Researcher: A proline sits at the centre of this site, in a glycine-rich loop next to a helix lined with hydrophobic and polar side chains. The target is a tRNA-specific adenosine deaminase, or possibly one domain of it, and the binder is a nanobody, numbered sequentially along its chain.

The target sequence is: MEYIEVAIEEAKKGLQEGGIPIGSILVKDGKIIGRGHNKRVQDNDPIMHAEIDCLRNAGRIGRYNGSIIYSTLMPCYLCAGAIVQFGIKKVIVGESETFADRKNLSYRRG

The starting nanobody is: QVQLQESGGGLVQPGGSLRLSCAASGTILSSYGVGWYRQAPGKERELVASILAFGYKYYAESVEGRFTISRDNVKNTLYLQMNSLKPEDTAMYYCRDAMYDSWGQGTQVTVSS

Predicted starting complex, target first:
């Protein structure tokens, strides 16, 4: 199963729970080390976006460098900030690659 | 915000077909997270079908192979083609855009002899 398909499975879980169908996974060294989906509705928590849930579920893994986030939607400003803070340089949204750093931040408004 | 209006429900015999429409106004339907739910009397509202990112779609097991979700972006309209209808498909059908958490008013589908 391709990595983006795992992120879609997370989105499906969120949808089945009554939430917003956005999924995200964290991959390092060819392994999925975190996965999550938007839980704003389920947890009544405005900051529990898919990428945040994914990073939380991955836990404290030491260093995030060299890892890749796959998301079903371009990260919002909040999530892009977390990605940059953790040194995660590569984000894939479907088949499109994007990246984040202090000078070159890609994000979805809203 | 997006406003949603369902239509196309009605009374149909078992084995028949109906096509539901959900016309959106106020803004453009979200690219994904749009879908159809149904609620039969005394039961919980359940997800029937949804359009997900990148062309993926979801169908409830009970309708897989019989229902087809689609959209027309020019008309800003979501559709549900329902074939081989069964009495257990009887319910109020609702359109939802989950990204806005917006719901239509519903359209009744009744499958009966």
């Amino acid at each position: 199963m391709e990595y983006i398909e795992v992120a879609i499975e997370e989105a499906k879980k969120g949808l089945q729970e009554g939430g917003i169908p956005i999924g995200s996974i964290l991959v390092k060294d060819g392994k999925i080390i975190g996965r999550g989906h938007n839980k704003r509705v389920q947890d009544n928590d405005p900051i529990m976006h898919a990428e945040i849930d994914c990073l939380r579920n991955a836990g404290r893994i030491g260093r995030y460098n060299g890892s890749i986030i796959y998301s079903t939607l371009m990260p919002c400003y909040l999530c892009a900030g977390a990605i940059v803070q953790f040194g995660i340089k590569k984000v894939i949204v479907g088949e499109s690659e994007t990246f984040a750093d202090r000078k070159n931040l890609s994000y979805r408004r809203g | 915000q997006v406003q949603l209006q369902e239509s196309g429900g009605g009374l149909v015999q078992p084995g028949g077909s109906l096509r539901l429409s959900c016309a959106a106004s106020g803004t453009i339907l979200s690219s994904y997270g749009v879908g159809w739910y149904r609620q039969a009397p005394g039961k919980e509202r359940e997800l029937v079908a949804s359009i997900l990112a990148f062309g993926y779609k979801y169908y409830a097991e009970s309708v897989e192979g019989r229902f087809t979700i689609s959209r027309d972006n020019v008309k800003n309209t979501l559709y549900l083609q329902m074939n081989s209808l069964k009495p257990e498909d009887t319910a109020m059908y609702y359109c939802r855009d989950a990204m806005y958490d917006s719901w239509g008013q519903g359209t009744q589908v009744t499958v009966s002899s």

How does it sit on the target?

Modeller: Every structure and effect here is a computed prediction, with no binding measurements behind it. In CDR1, Tyr32 lies against the target's Pro21 and Leu73. CDR2 follows the helix, from target Ile4 to Gln16, and framework Leu47 meets target Leu15. In CDR3, Arg96 hydrogen-bonds to the backbone of target Gly18, while Met99 rests on target Ile20 and Ile22.

Researcher: What happens with p.Tyr32Asn?

Modeller: Predicted binding is stronger. The tyrosine ring covers target Pro21 and Leu73, whereas asparagine only grazes them. The contacts don't explain the gain, though a smaller side chain may let CDR1 settle more easily. This becomes the best design so far, and each step builds on whichever design holds that place.

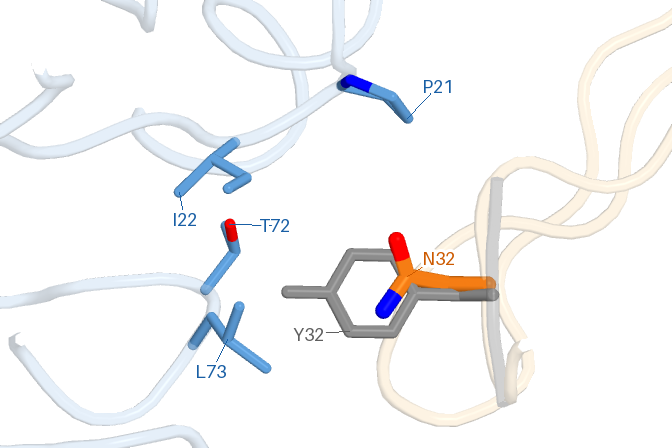
The p.Tyr32Asn edit, with the old side chain gray, the new one orange, and target Pro21, Ile22, Thr72 and Leu73 blue. In every panel, a dashed line is a polar contact in that particular model; the text follows the consensus of the predictions, so the two can differ.

Researcher: And p.Tyr56Val, in CDR2?

Modeller: It weakens predicted binding. Tyr56 hydrogen-bonds to target Glu5 and lies against Ile8. Valine keeps the Ile8 contact but has no hydroxyl for Glu5, which may be the cost in this setting. A hydrogen bond from binder Asn32 to the target's Pro21 backbone appears, but the edit is dropped.

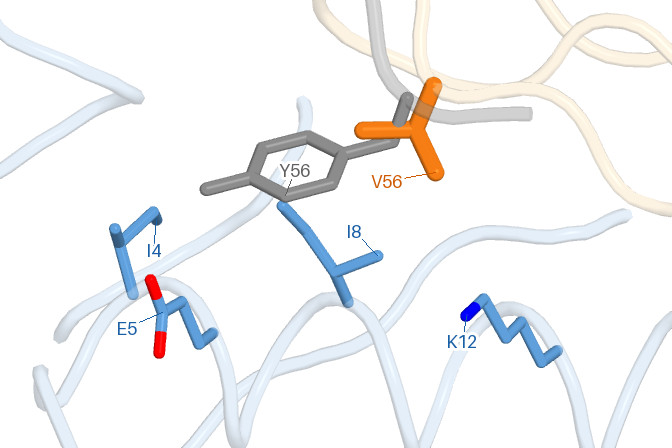
The p.Tyr56Val edit beside target Ile4, Glu5, Ile8 and Lys12.

Researcher: What about p.Ile28Thr + p.Phe54Met?

Modeller: The pair is predicted to bind more strongly, and both edits are kept. Position 28, in CDR1, stays clear of the target either way. In CDR2, Phe54 occupies a largely hydrophobic patch formed by target Ile4, Ile8, Thr72, Val93 and Gly94, and flexible methionine retains Ile4, Ile8 and Gly94. Binder Asn32 now bonds to the Pro21 backbone and contacts Leu73. Methionine may fit more comfortably, but neither edit can be credited separately.

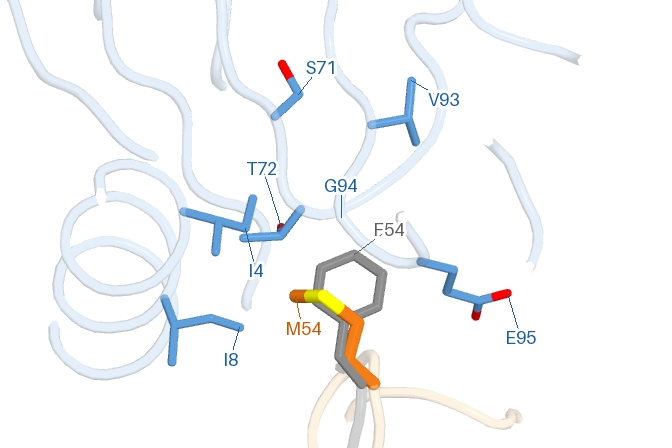
The p.Phe54Met edit among target Ile4, Ile8, Thr72, Val93 and Gly94.

Researcher: How does p.Tyr58Val fare?

Modeller: Predicted binding is weaker, so tyrosine stays. This CDR2 residue spans target Lys12 and Gln16 and hydrogen-bonds to the latter. Valine reaches only Lys12, apparently giving up that grip with nothing to replace it.

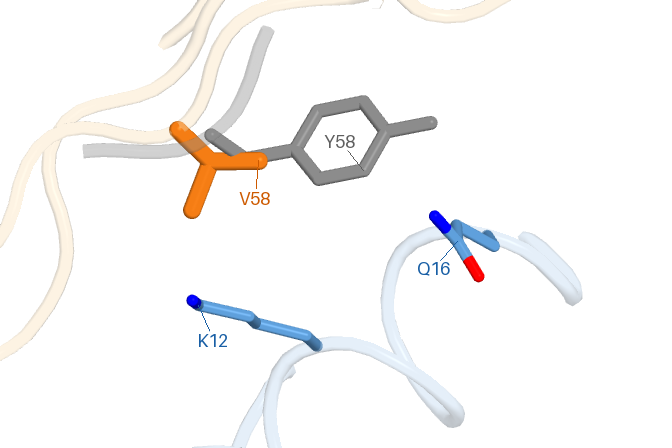
The p.Tyr58Val edit next to target Lys12 and Gln16.

Researcher: What does p.Leu52Gln + p.Tyr56Met + p.Tyr58Leu do?

Modeller: It makes predicted binding much weaker, and the binder can't be placed reliably. In the best design so far, these CDR2 residues cover target Ile8, Lys12, Gln16 and Pro21. A polar amide against the proline ring could be unfavorable, and leucine can't hydrogen-bond to Gln16, but the effects are inseparable. None is kept.

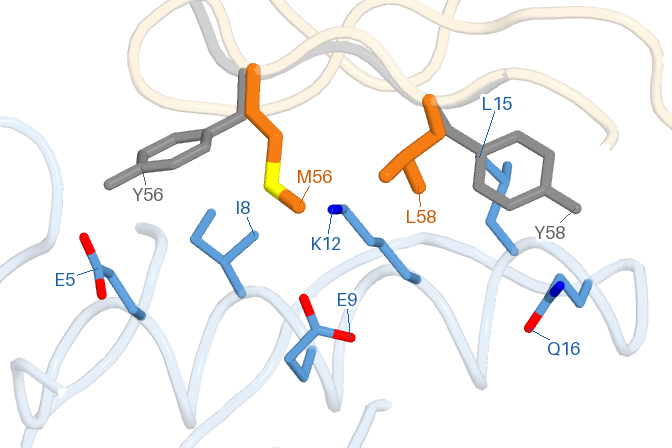
The p.Tyr56Met and p.Tyr58Leu edits near target Ile8, Lys12 and Gln16, with the variant laid onto the earlier pose.

Researcher: And p.Ala53Leu + p.Tyr56Gly + p.Tyr58Leu?

Modeller: Much weaker binding is predicted, and the set is discarded. Ala53, in CDR2, nestles against target Thr72, while leucine there just brushes Leu73. Gly56 has no side chain to offer target Ile8, and Leu58 trades the Gln16 bond for faint contact with Lys12 and Leu15. Binder Asn32 also loses Leu73. The interface seems to loosen throughout.

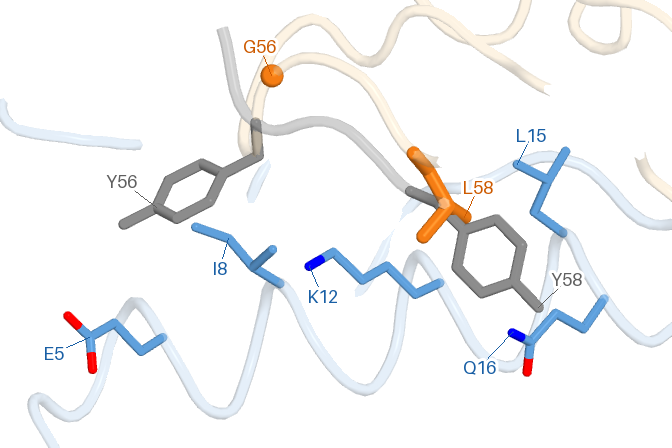
The p.Tyr58Leu and p.Tyr56Gly edits along target Glu5, Ile8, Lys12, Leu15 and Gln16.

Researcher: What comes of p.Met54Arg + p.Arg96Tyr?

Modeller: Predicted binding falls sharply, leaving no trustworthy pose, so both are rejected. One edit brings a charge to the greasy patch at target Ile4 and Ile8. The other removes the arginine that bonds to the target's Gly18 backbone. Either could be responsible.

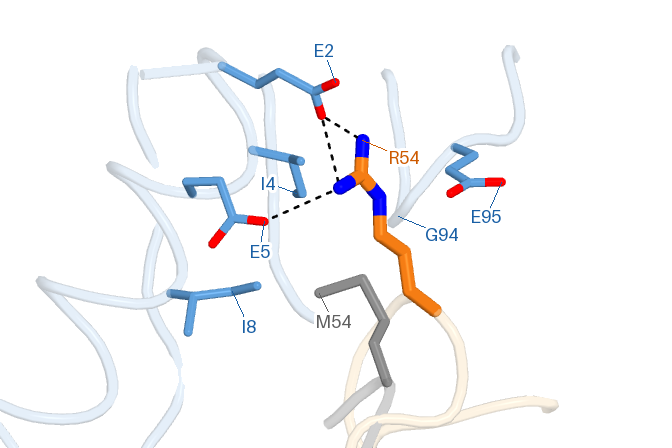
The p.Met54Arg edit near target Ile4, Glu5, Ile8 and Gly94.

Researcher: How about p.Asn32Tyr + p.Ala53Tyr + p.Met54Phe?

Modeller: This combination is far weaker in predicted binding and isn't kept. Tyr53 makes a bond to the target's Pro21 backbone and reaches Thr72 and Leu73. However, position 32 loses its own bond to Pro21, and Phe54 gains target Thr72 and Val93 but leaves Ile8. Binder Leu52 comes off Pro21, and Tyr58 stops lying against Gln16. The added rings may crowd their neighbours out of place.

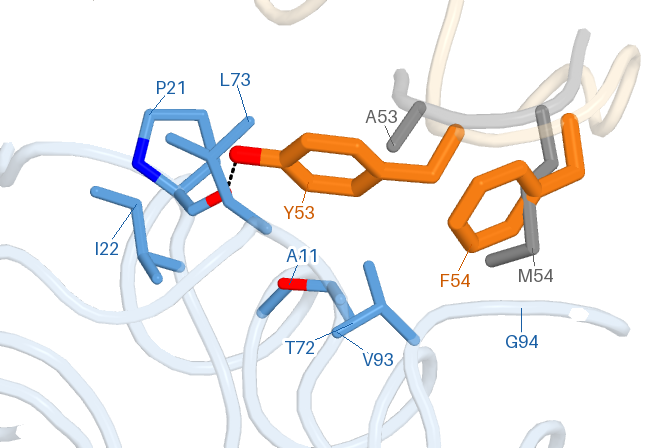
The p.Met54Phe and p.Ala53Tyr edits around target Pro21, Thr72, Leu73, Val93 and Gly94.

Researcher: What is the effect of p.Gly33Pro?

Modeller: Predicted binding is much weaker, with the binder's placement uncertain. Gly33, in CDR1, only skims target Pro21. Proline adds bulk, restricts the backbone and removes its amide hydrogen, so this position may need glycine's small size or flexibility. Glycine stays.

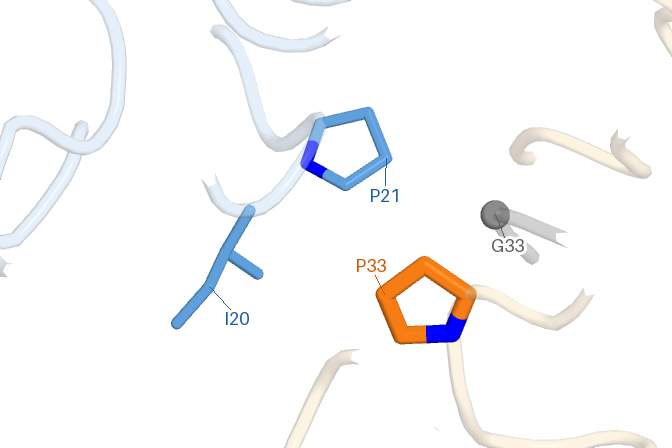
The p.Gly33Pro edit facing target Ile20 and Pro21.

Researcher: And p.Tyr56Ser + p.Arg96Pro?

Modeller: They greatly weaken predicted binding and are dropped. No dependable pose emerges. Serine offers little surface to target Ile8, and proline can't supply arginine's bond to target Gly18. It might also distort the base of CDR3.

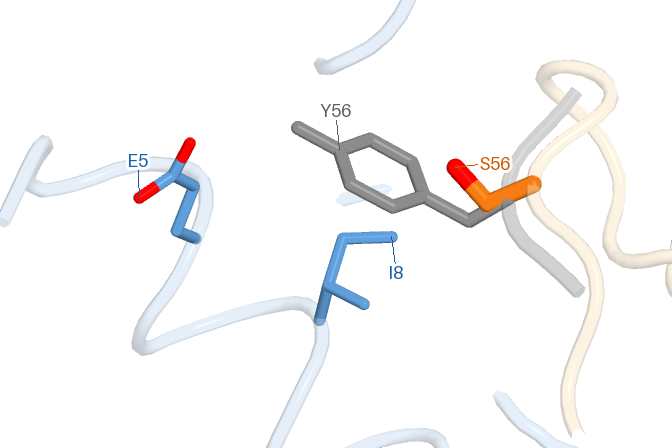
The p.Tyr56Ser edit near target Glu5 and Ile8, with the variant laid onto the earlier pose.

Researcher: What about p.Ala98Pro, in CDR3?

Modeller: Binding is predicted to be weaker, so alanine remains. It lightly touches target Leu15 and the loop from Gly19 to Pro21, whereas proline presses on Ile20. Binder Ser50, Leu52 and Tyr58 gain target Leu15, but Leu52 loses Lys12 and Ala53 loses Thr72. The stiffer loop may shift CDR2 unfavorably.

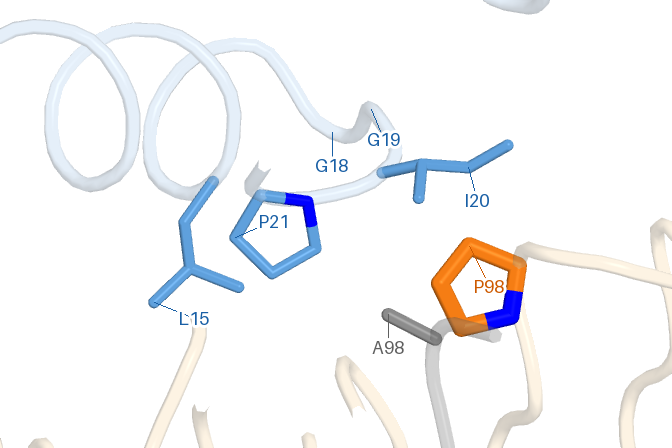
The p.Ala98Pro edit beside target Leu15, Gly18, Gly19, Ile20 and Pro21.

Researcher: How does p.Leu52Arg turn out?

Modeller: Far weaker in predicted binding, without a credible pose, and it is set aside. Leu52 sits between target Lys12 and Pro21. Arginine would put a long, positive side chain against a nonpolar ring and beside another positive charge, which plausibly explains the loss.

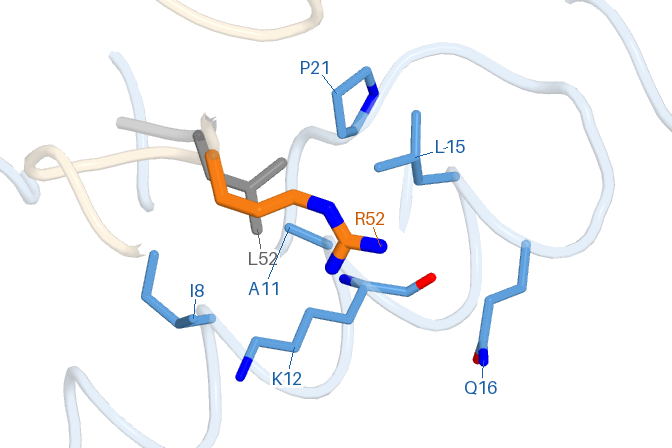
The p.Leu52Arg edit near target Ile8, Lys12, Leu15 and Pro21, with the variant laid onto the earlier pose.

Researcher: What happens with p.Tyr56Phe + p.Arg96Leu?

Modeller: Predicted binding drops steeply and the pose is unresolved, so neither is retained. Phenylalanine preserves the ring that meets target Ile8, while leucine's side chain can't bond to target Gly18. That makes the arginine's removal the likelier cause, although it isn't isolated.

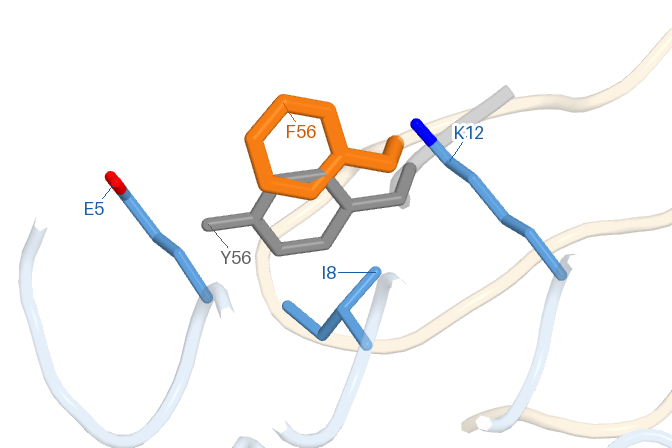
The p.Tyr56Phe edit by target Glu5, Ile8 and Lys12.

Researcher: And p.Asn32Phe + p.Gly33Ile + p.Leu52Val?

Modeller: The prediction is much weaker binding, with no reliable placement, and all are discarded. Each residue faces target Pro21. Phenylalanine can't make asparagine's side-chain hydrogen bonds, isoleucine adds bulk where glycine has none, and valine has less reach than leucine. Together they may spoil the fit around the proline.

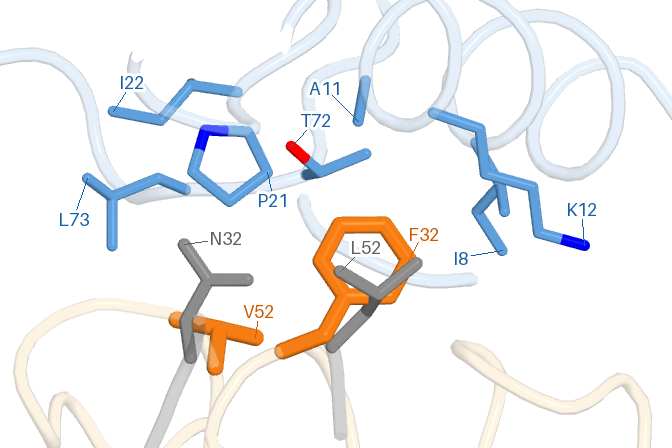
The p.Asn32Phe and p.Leu52Val edits around target Lys12, Pro21, Thr72 and Leu73.

Researcher: What does p.Tyr56Ala + p.Arg96Lys do?

Modeller: It leaves predicted binding much weaker and the pose in doubt, so it isn't carried forward. Alanine removes the ring lying on target Ile8. Lysine keeps the positive charge, but may lack the reach and hydrogen-bonding geometry that arginine offers target Gly18.

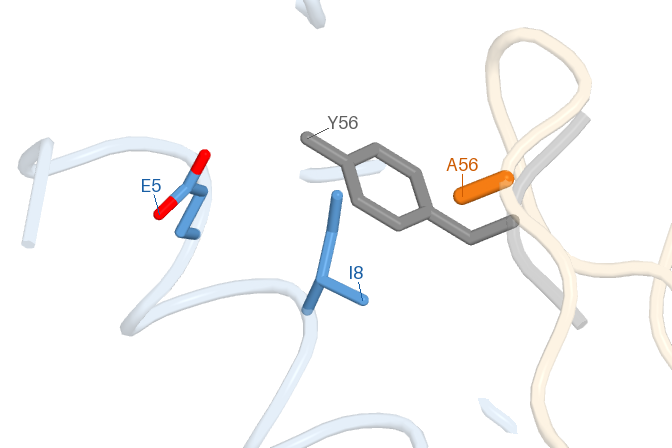
The p.Tyr56Ala edit opposite target Glu5 and Ile8.

Researcher: How about p.Leu52Ile + p.Tyr56Val + p.Tyr58Val?

Modeller: Predicted binding is stronger, making this the best design so far. Ile52 keeps target Pro21 but releases Lys12, and Val56 leaves Ile8 and just grazes Lys12. Val58 gives up Gln16, holds Lys12 and gains Leu15, which binder Ser50 now contacts too. Binder Met99 loses target Ile20.

Each valine weakened predicted binding when tried alone, so context matters. These compact, beta-branched residues may together seat CDR2 better against the helix, but no single edit earns the credit.

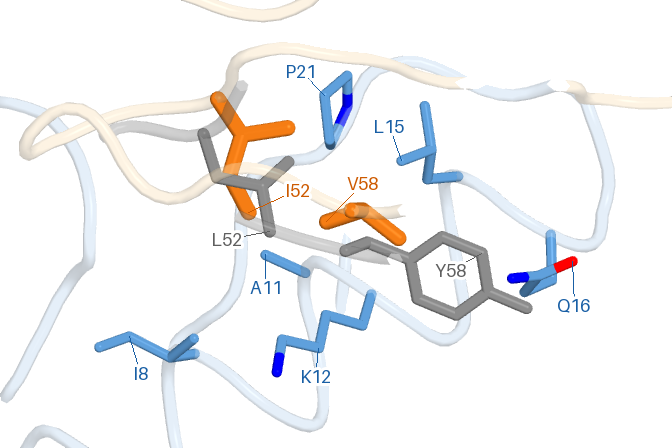
The p.Leu52Ile and p.Tyr58Val edits against target Lys12, Leu15, Gln16 and Pro21.

Researcher: And p.Gly33Arg + p.Arg96Lys?

Modeller: Much weaker predicted binding follows, and both are rejected. The binder adopts a different pose, with Arg33 bonding to the backbone of target Pro75 and Cys76 and lying against Tyr77, instead of skimming Pro21 as glycine does. Lys96 has no lasting contact, so the Gly18 bond is gone. The new contacts apparently don't compensate.

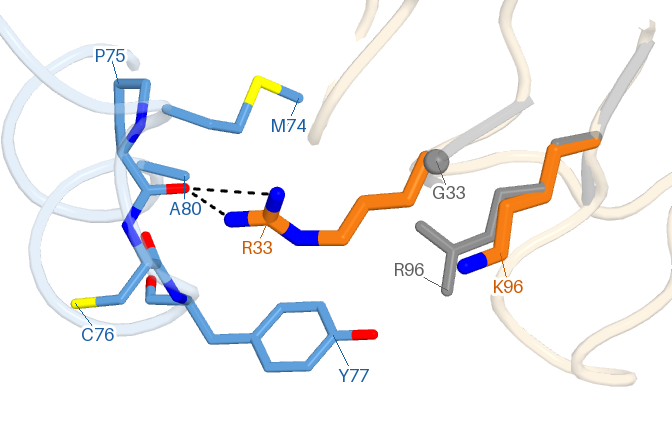
The p.Gly33Arg and p.Arg96Lys edits with target Met74, Pro75, Cys76 and Tyr77, and the old binder laid onto the new pose.

Researcher: Which design is best overall?

Modeller: The one carrying p.Ile28Thr + p.Tyr32Asn + p.Leu52Ile + p.Phe54Met + p.Tyr56Val + p.Tyr58Val. Its predicted binding is much stronger than the starting nanobody's, and its interface is modelled with confidence.

Its sequence is: QVQLQESGGGLVQPGGSLRLSCAASGTTLSSNGVGWYRQAPGKERELVASIIAMGVKVYAESVEGRFTISRDNVKNTLYLQMNSLKPEDTAMYYCRDAMYDSWGQGTQVTVSS

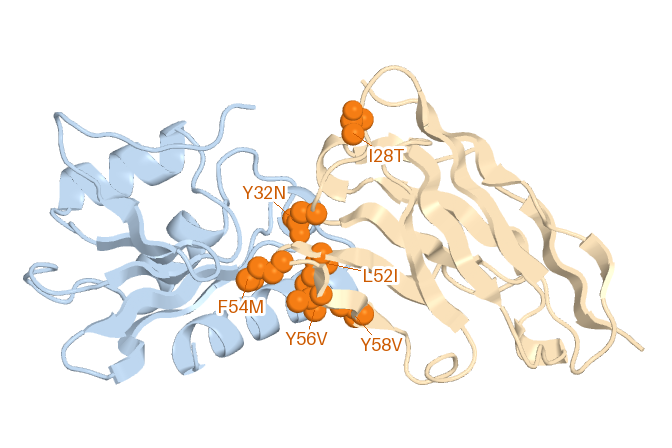
The final complex, with the target pale blue, the binder pale orange and the side chains that differ from the start as orange spheres.

Researcher: So what does this target want from a binder?

Modeller: Around target Pro21, the predictions favor a close, uncrowded fit: Asn32 bonding to the backbone, glycine at 33, and an aliphatic residue such as Ile52 against the ring. They favor keeping Ala53 small beside target Thr72, with flexible, hydrophobic Met54 in the patch at Ile4, Ile8 and Gly94. Along the helix, binder Leu47, Ser50 and Val58 gather on target Leu15, and valines at 56 and 58 are favored only in the combination with Ile52.

In CDR3, Met99 covers target Ile22 and Leu73, and Arg96 bonds to the Gly18 backbone. Every variant lacking that arginine has much weaker predicted binding, though each carries another edit too. The predictions argue against arginine at 52, proline at 33 or 98, and combinations that add bulk at 33 or 53.